Student: The target is a putative host cell surface-exposed lipoprotein from Bacillaceae, containing an Ltp-like HTH region.

Target sequence: MWGKTELKIGQIGKVTILSNTNLVKIASNGSLTTVRTLKKGEEYRVYSYKSNHGGLYGVGGGSFVQKNTKVKYETPSKAKLALLKAQSVPREYTAALKTAELYSDMMHMSKAGIYDQLVSEYGEKFPPAAAQYAINNLKVDWKQNALKSAQSYAELMNMSDADIYEQLTSEYGEKFTEAEAQYAIDHL

Starting nanobody: QVQLQESGGGLVQAGGSLRLTCALSERVSDNFFLGWFRQPPGKEREFVASLWWAIGRTHYTDSVKGRFTISRDNAENTLYLQMNSLKTEDTAVYYCAAGRGYAISTEGRVNYWGQGTQVTVSS

Structure prediction before any mutation:
């Protein structure tokens, strides 16, 4: 939040009405036409600025507030702008990405396996779009995850290389690619 | 291979409680999900609850949420299911399950199954 309103993408500032003034549009001949009166205490998001007519704050829809002593103009800090950019991604999408990172970092899961776990009604129940966003933004060395998974099967479950390969690639197992599984077996 | 043995089933009146225990024959990897499935009379086996062994993250089917609690004891190598406020529809054979990737999946991703323990909830 910034004052009485949320900071929006594309916003360069806000204007606060200190005394009644006009909301205007620029006519085709360059003159200003009044749309309506703005009252003291109202706040408006500013998306653009024009130097015409002593300064005009663009508040959307082709409408402007004149720069004068009846208004106060403020700009957001760089920190607030960074927060706005982060908030432009739906919360559920960032939650899905964080959860995907956990499954990769702690369980060393495959890309396909993480997707399945994120969408499963018996797992995380993320919408497919949020899970896809997570997969698209996940930065993982999938061959290394395959290797670490294989090491778990070899060390903790005493499985043969052939059984490990099958477990790594199976649609009912880890769902690593054949290349990833082969890399894991080769470096076991 | 890991062997799973359930106990604690029995007959209980509606509204009552039972605690199921699943003893594991070998140490369980931090990379495993452990869980409970159940098979009601005449129905397919269905997911009940799972627990990510390493961090204790849990998942529950909606019909048991708030009534059942899955937990573990690392020292005893044991998985538990505390079932409270039991209903007649909770009547089923309960199976302990373990899987590395998706112990909570109904798509057959369970690597190891127990023999099952009968839970009967009478009205």

All structures and binding outcomes here are computed predictions, not measurements.

The first design changes S to P at position 29, in CDR1, numbering each chain sequentially. The starting nanobody has no reliable pose to show contacts. Is the variant predicted to bind worse?

Tutor: No, better, and it becomes the current lead. P29 rests against target L156, so a rigid, nonpolar ring may help settle the loop there.

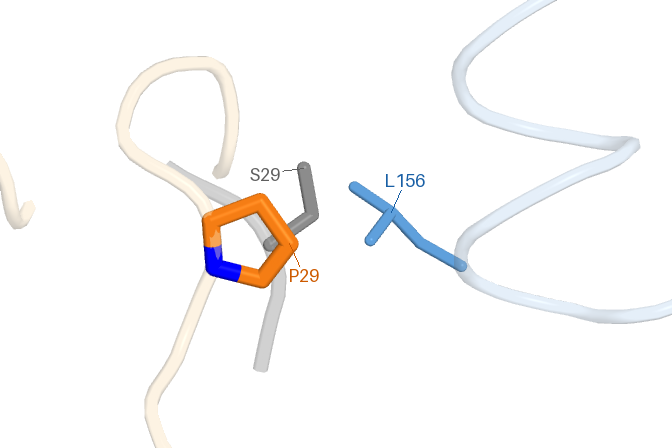
S to P at position 29 beside target L156, with the old side chain gray, the new one orange and target residues blue. Each close-up shows one of several predicted models, with close polar atoms joined by dashes; only those that persist from model to model count as bonds in the text.

Student: Next come N to H at position 31 and G to N at 108, in CDR3. N31 contacts target M107 and hydrogen-bonds to S152, while G108 grazes target Y172. A gain or a loss?

Tutor: A predicted loss, with no dependable pose. Either larger residue might crowd the interface, but their effects can't be separated.

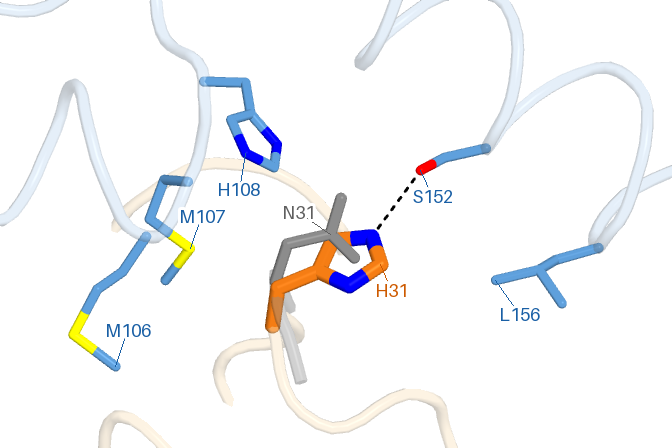
N to H at position 31, near target M107 and S152.

Student: Take F to L at position 33 with Y to V at 102. F33 lies against target Y103 and M107, and Y102 brushes target Y122. Is stronger binding predicted?

Tutor: No, it appears comparable, so the current lead stays. L33 keeps only M107, V102 skims target Q117, and binder Y112 gains a hydrogen bond to the backbone of target L156. Neither ring seems essential.

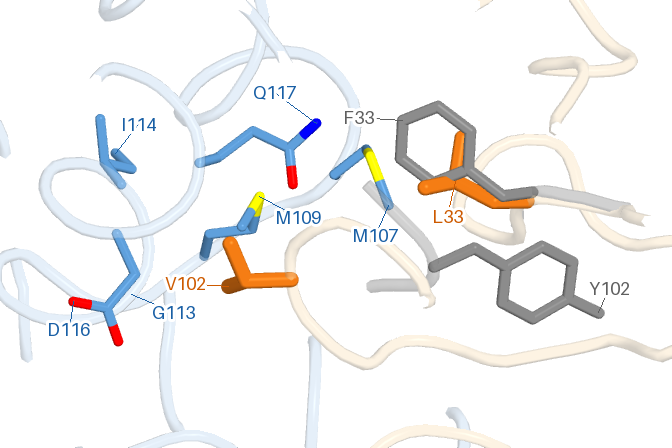
F to L at position 33 and Y to V at 102, near target M107 and Q117, with the old binder overlaid on the new pose.

Student: Does H to N at position 59, in CDR2, with R to Y at 109, in CDR3, leave binding unchanged? H59 touches target G123 and hydrogen-bonds to E124. R109 hydrogen-bonds to the target backbone at Y172 and G173 and touches E174.

Tutor: No, predicted binding goes down, and the pose becomes uncertain. Disrupting either set of hydrogen bonds could be responsible.

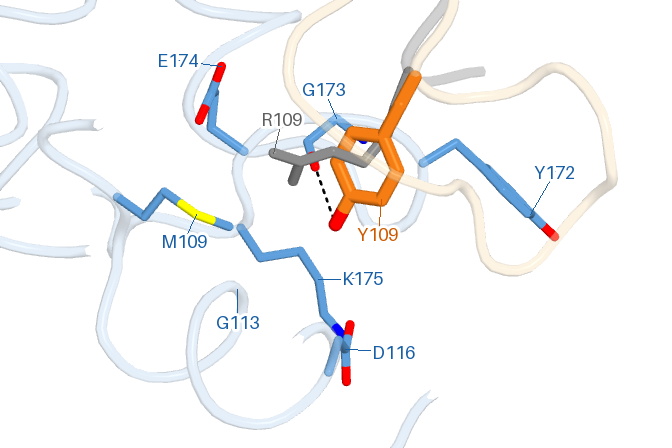
R to Y at position 109, near target Y172, G173 and E174.

Student: Now P to R at position 29 and Y to F at 112, which contact target L156 and M157 respectively. Is this worse than the current lead?

Tutor: No, they're comparable in the predictions, and neither change is kept. F112 still meets M157. R29 has no lasting contact, but binder R27 and N31 take over L156, perhaps compensating, though N31 leaves target M107 and S152.

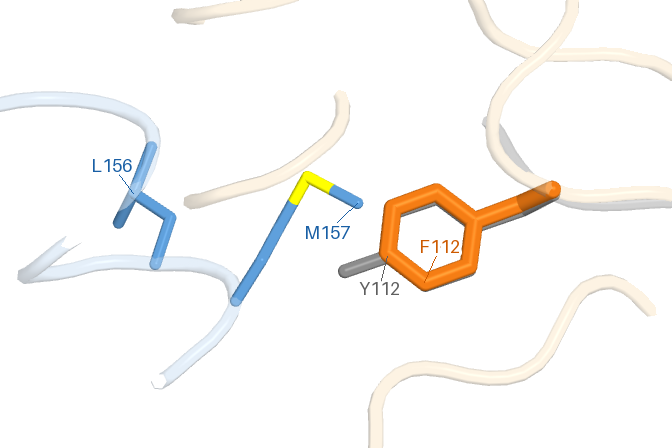
Y to F at position 112, beside target L156 and M157.

Student: What of A to K at position 54 with N to V at 111? A54 makes no consistent contact, and N111 sits against target M157. Gain or loss?

Tutor: Seemingly a loss, and no trustworthy pose is predicted. There are no contacts to show whether the added charge or the branched valine is at fault.

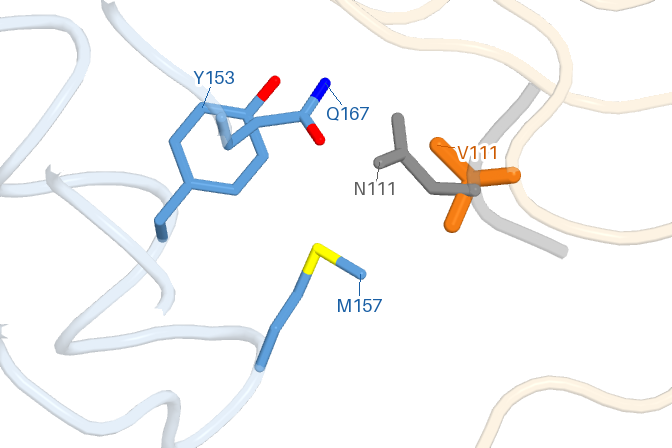
N to V at position 111, near target Y153, M157 and Q167.

Student: Is Y to G at position 102 alone, removing the CDR3 ring that brushes target Y122, predicted to strengthen binding?

Tutor: No, it appears comparable, and the current lead stands. G102 lightly touches target M107, M109 and Q117. The tyrosine probably contributes little.

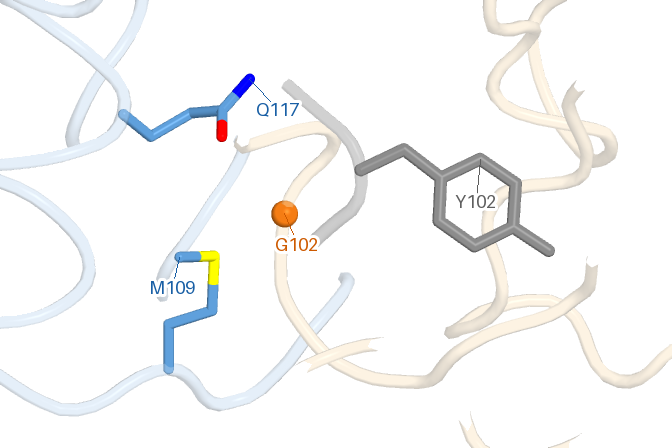
Y to G at position 102, near target M109 and Q117, with the old binder overlaid on the new pose.

Student: Does R to F at position 109 leave binding unchanged, given arginine's hydrogen bonds to target Y172 and G173?

Tutor: Yes, predicted binding is about the same, and the change isn't adopted. F109 loses those bonds but lies against both residues, so ring packing may make up the difference.

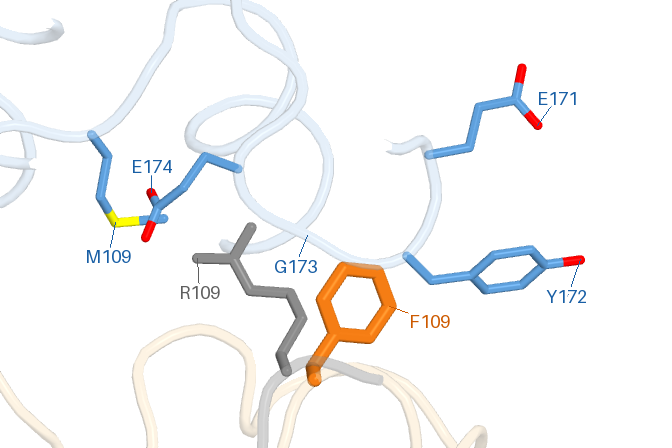
R to F at position 109, beside target Y172 and G173.

Student: Next are F to T at position 32 and S to N at 105. F32 presses on target M157, and S105 on target Y122. Is this variant worse?

Tutor: Yes, it is predicted to be worse, with no settled pose. Threonine may supply too little hydrophobic surface, or asparagine may fit poorly against Y122.

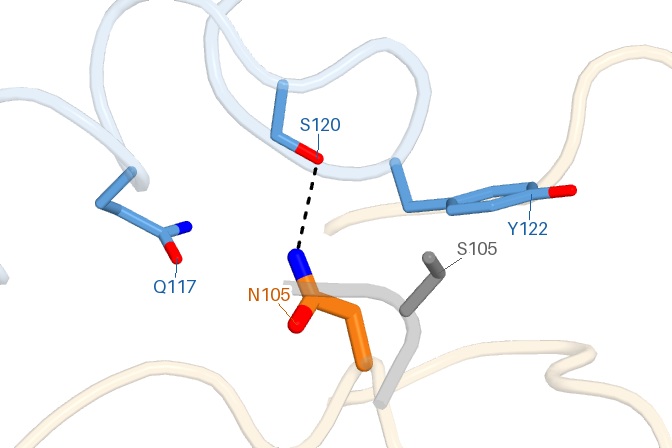
S to N at position 105, near target Q117, S120 and Y122.

Student: Is N to M at position 111, against target M157, a gain or a loss?

Tutor: A wash in the predictions, so N111 stays. Methionine reaches target Y153 as well as M157, but the extra packing brings no evident benefit.

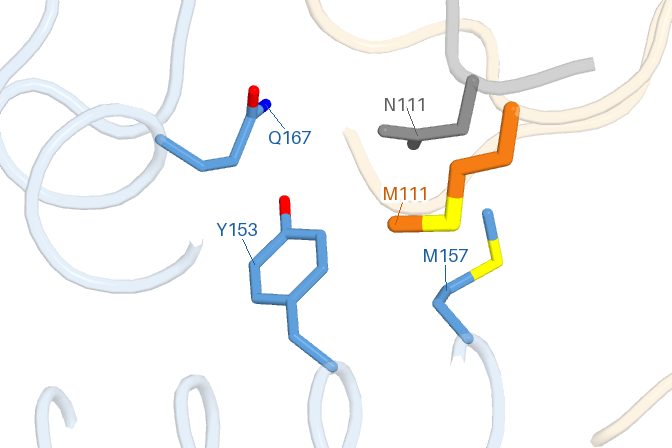
N to M at position 111, beside target Y153 and M157.

Student: Now Y to G at position 102 comes with Y to L at 112. The tyrosines graze target Y122 and contact target M157, respectively. Is stronger binding predicted?

Tutor: Yes, it appears stronger, and both changes join P29 in the current lead. L112 spans target L156 and M157, while G102 skims target M109, Q117 and G173. Binder V2 and F32 also reach L156, with F32 leaving M157. Since G102 alone makes little difference, leucine plausibly helps gather a hydrophobic cluster, though it may need the glycine too.

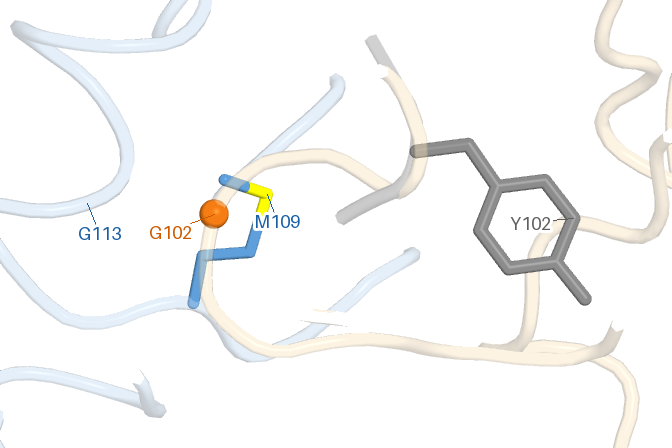
Y to G at position 102, near target M109 and G113, with the old binder overlaid on the new pose.

Student: Does G to Y at position 102 with R to N at 109 leave binding unchanged? G102 has those light contacts. R109 now forms a salt bridge with target D116 and bonds to the G173 backbone, though close to the target's positive K175.

Tutor: No, computed binding goes down. Y102 rests on target Q117, and N109 only grazes target Y172 and G173. Losing the salt bridge may matter, but so may restoring the tyrosine.

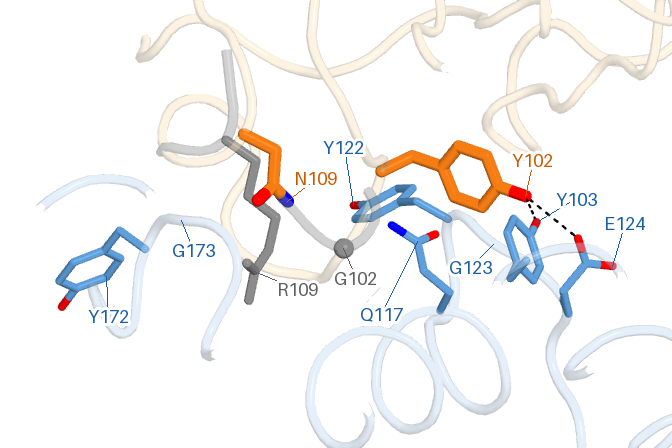
G to Y at position 102 and R to N at 109, near target Q117, Y172 and G173.

Student: Consider R to K at position 100, in CDR3. R100 hydrogen-bonds to target S149 and the backbone of M107 and H108, lies against Y153, and pairs with E174. Is the variant worse?

Tutor: Yes, predicted binding is worse. K100 keeps the salt bridge and the other contacts, except for the two backbone bonds. Charge alone seems insufficient: arginine's forked tip can reach more partners than lysine's single amine.

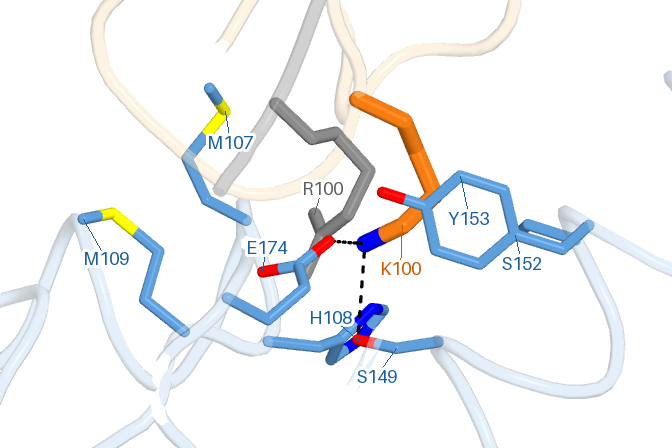
R to K at position 100, among target M107, H108, S149, Y153 and E174.

Student: What about W to Y at position 52, in CDR2, with T to P at 106, in CDR3? W52 covers target L102, Y103, M106 and M107, while binder T106 has no stable contact. Gain or loss?

Tutor: A large predicted gain, making this the current lead. Y52 keeps Y103 and M107 and hydrogen-bonds to target Q117. Binder I55 gains target L102, Y103 and M107, while binder F33 loses the latter two. The smaller ring may make room for I55, and P106, still without steady contact, may stiffen CDR3. Neither change can take sole credit.

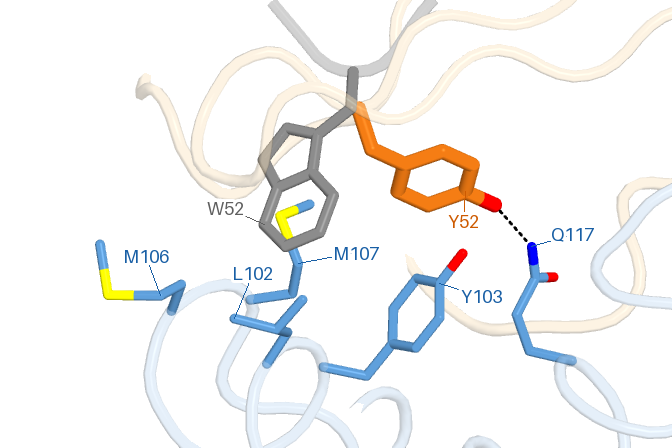
W to Y at position 52, near target Y103, M107 and Q117.

Student: Then Y to N at position 52 and R to L at 109. Y52 has those contacts, and R109 pairs with target D116 and bonds to the backbone of E171 and G173. Is stronger binding predicted?

Tutor: No, it appears weaker. N52 retains only target M107, and L109 only target G173. Lost polar bonds and ring packing probably contribute, in unknown shares.

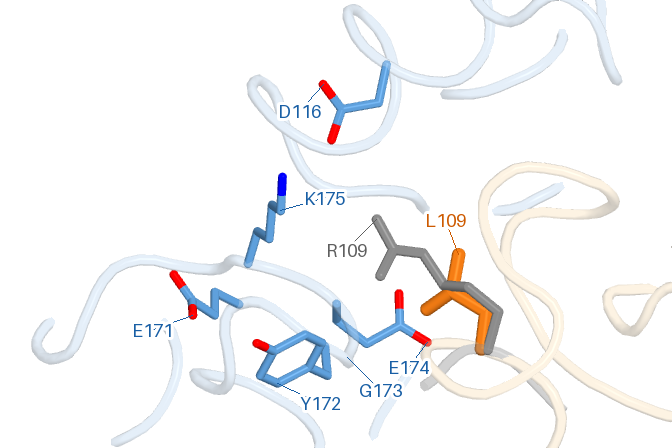
R to L at position 109, near target D116, E171 and G173.

Student: Which design is best overall?

Tutor: The one carrying P29, Y52, G102, P106 and L112, which is predicted to bind far better than the start, with a confidently modelled interface.

Its sequence is: QVQLQESGGGLVQAGGSLRLTCALSERVPDNFFLGWFRQPPGKEREFVASLYWAIGRTHYTDSVKGRFTISRDNAENTLYLQMNSLKTEDTAVYYCAAGRGGAISPEGRVNLWGQGTQVTVSS

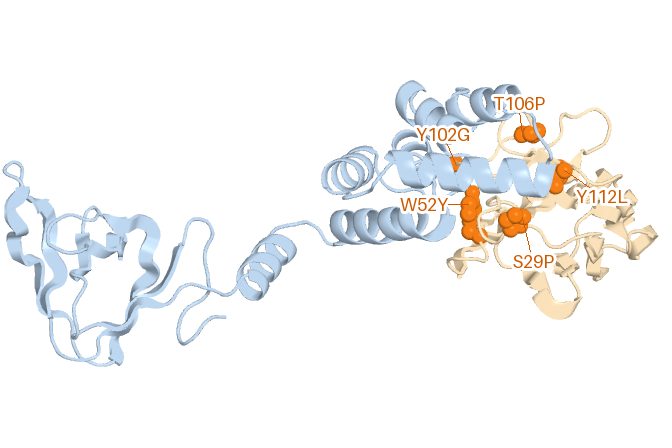
The final complex, with the target pale blue, the binder pale orange and side chains that differ from the start as orange spheres.

Student: What does this target want from a binder?

Tutor: The predictions favor covering two hydrophobic patches. Binder V2, V28, P29, F32 and L112 surround target L156. Binder Y52 and I55 cover target Y103 and M107, with tyrosine at 52 favored together with proline at 106.

Polar contacts complete the interface. The clearest preference is arginine at binder position 100, reaching both target E174 and nearby backbone. Binder R57 and H59 engage target E124, and binder R109 pairs with target D116, although phenylalanine is tolerated at 109 before that bridge appears. Binder position 102 needs no bulky side chain.

The predictions argue against lysine at 100. Less certainly, since those changes come in pairs, they discourage shrinking F32 or Y52 to small polar residues, replacing N31 or H59, and giving up the salt bridge at 109.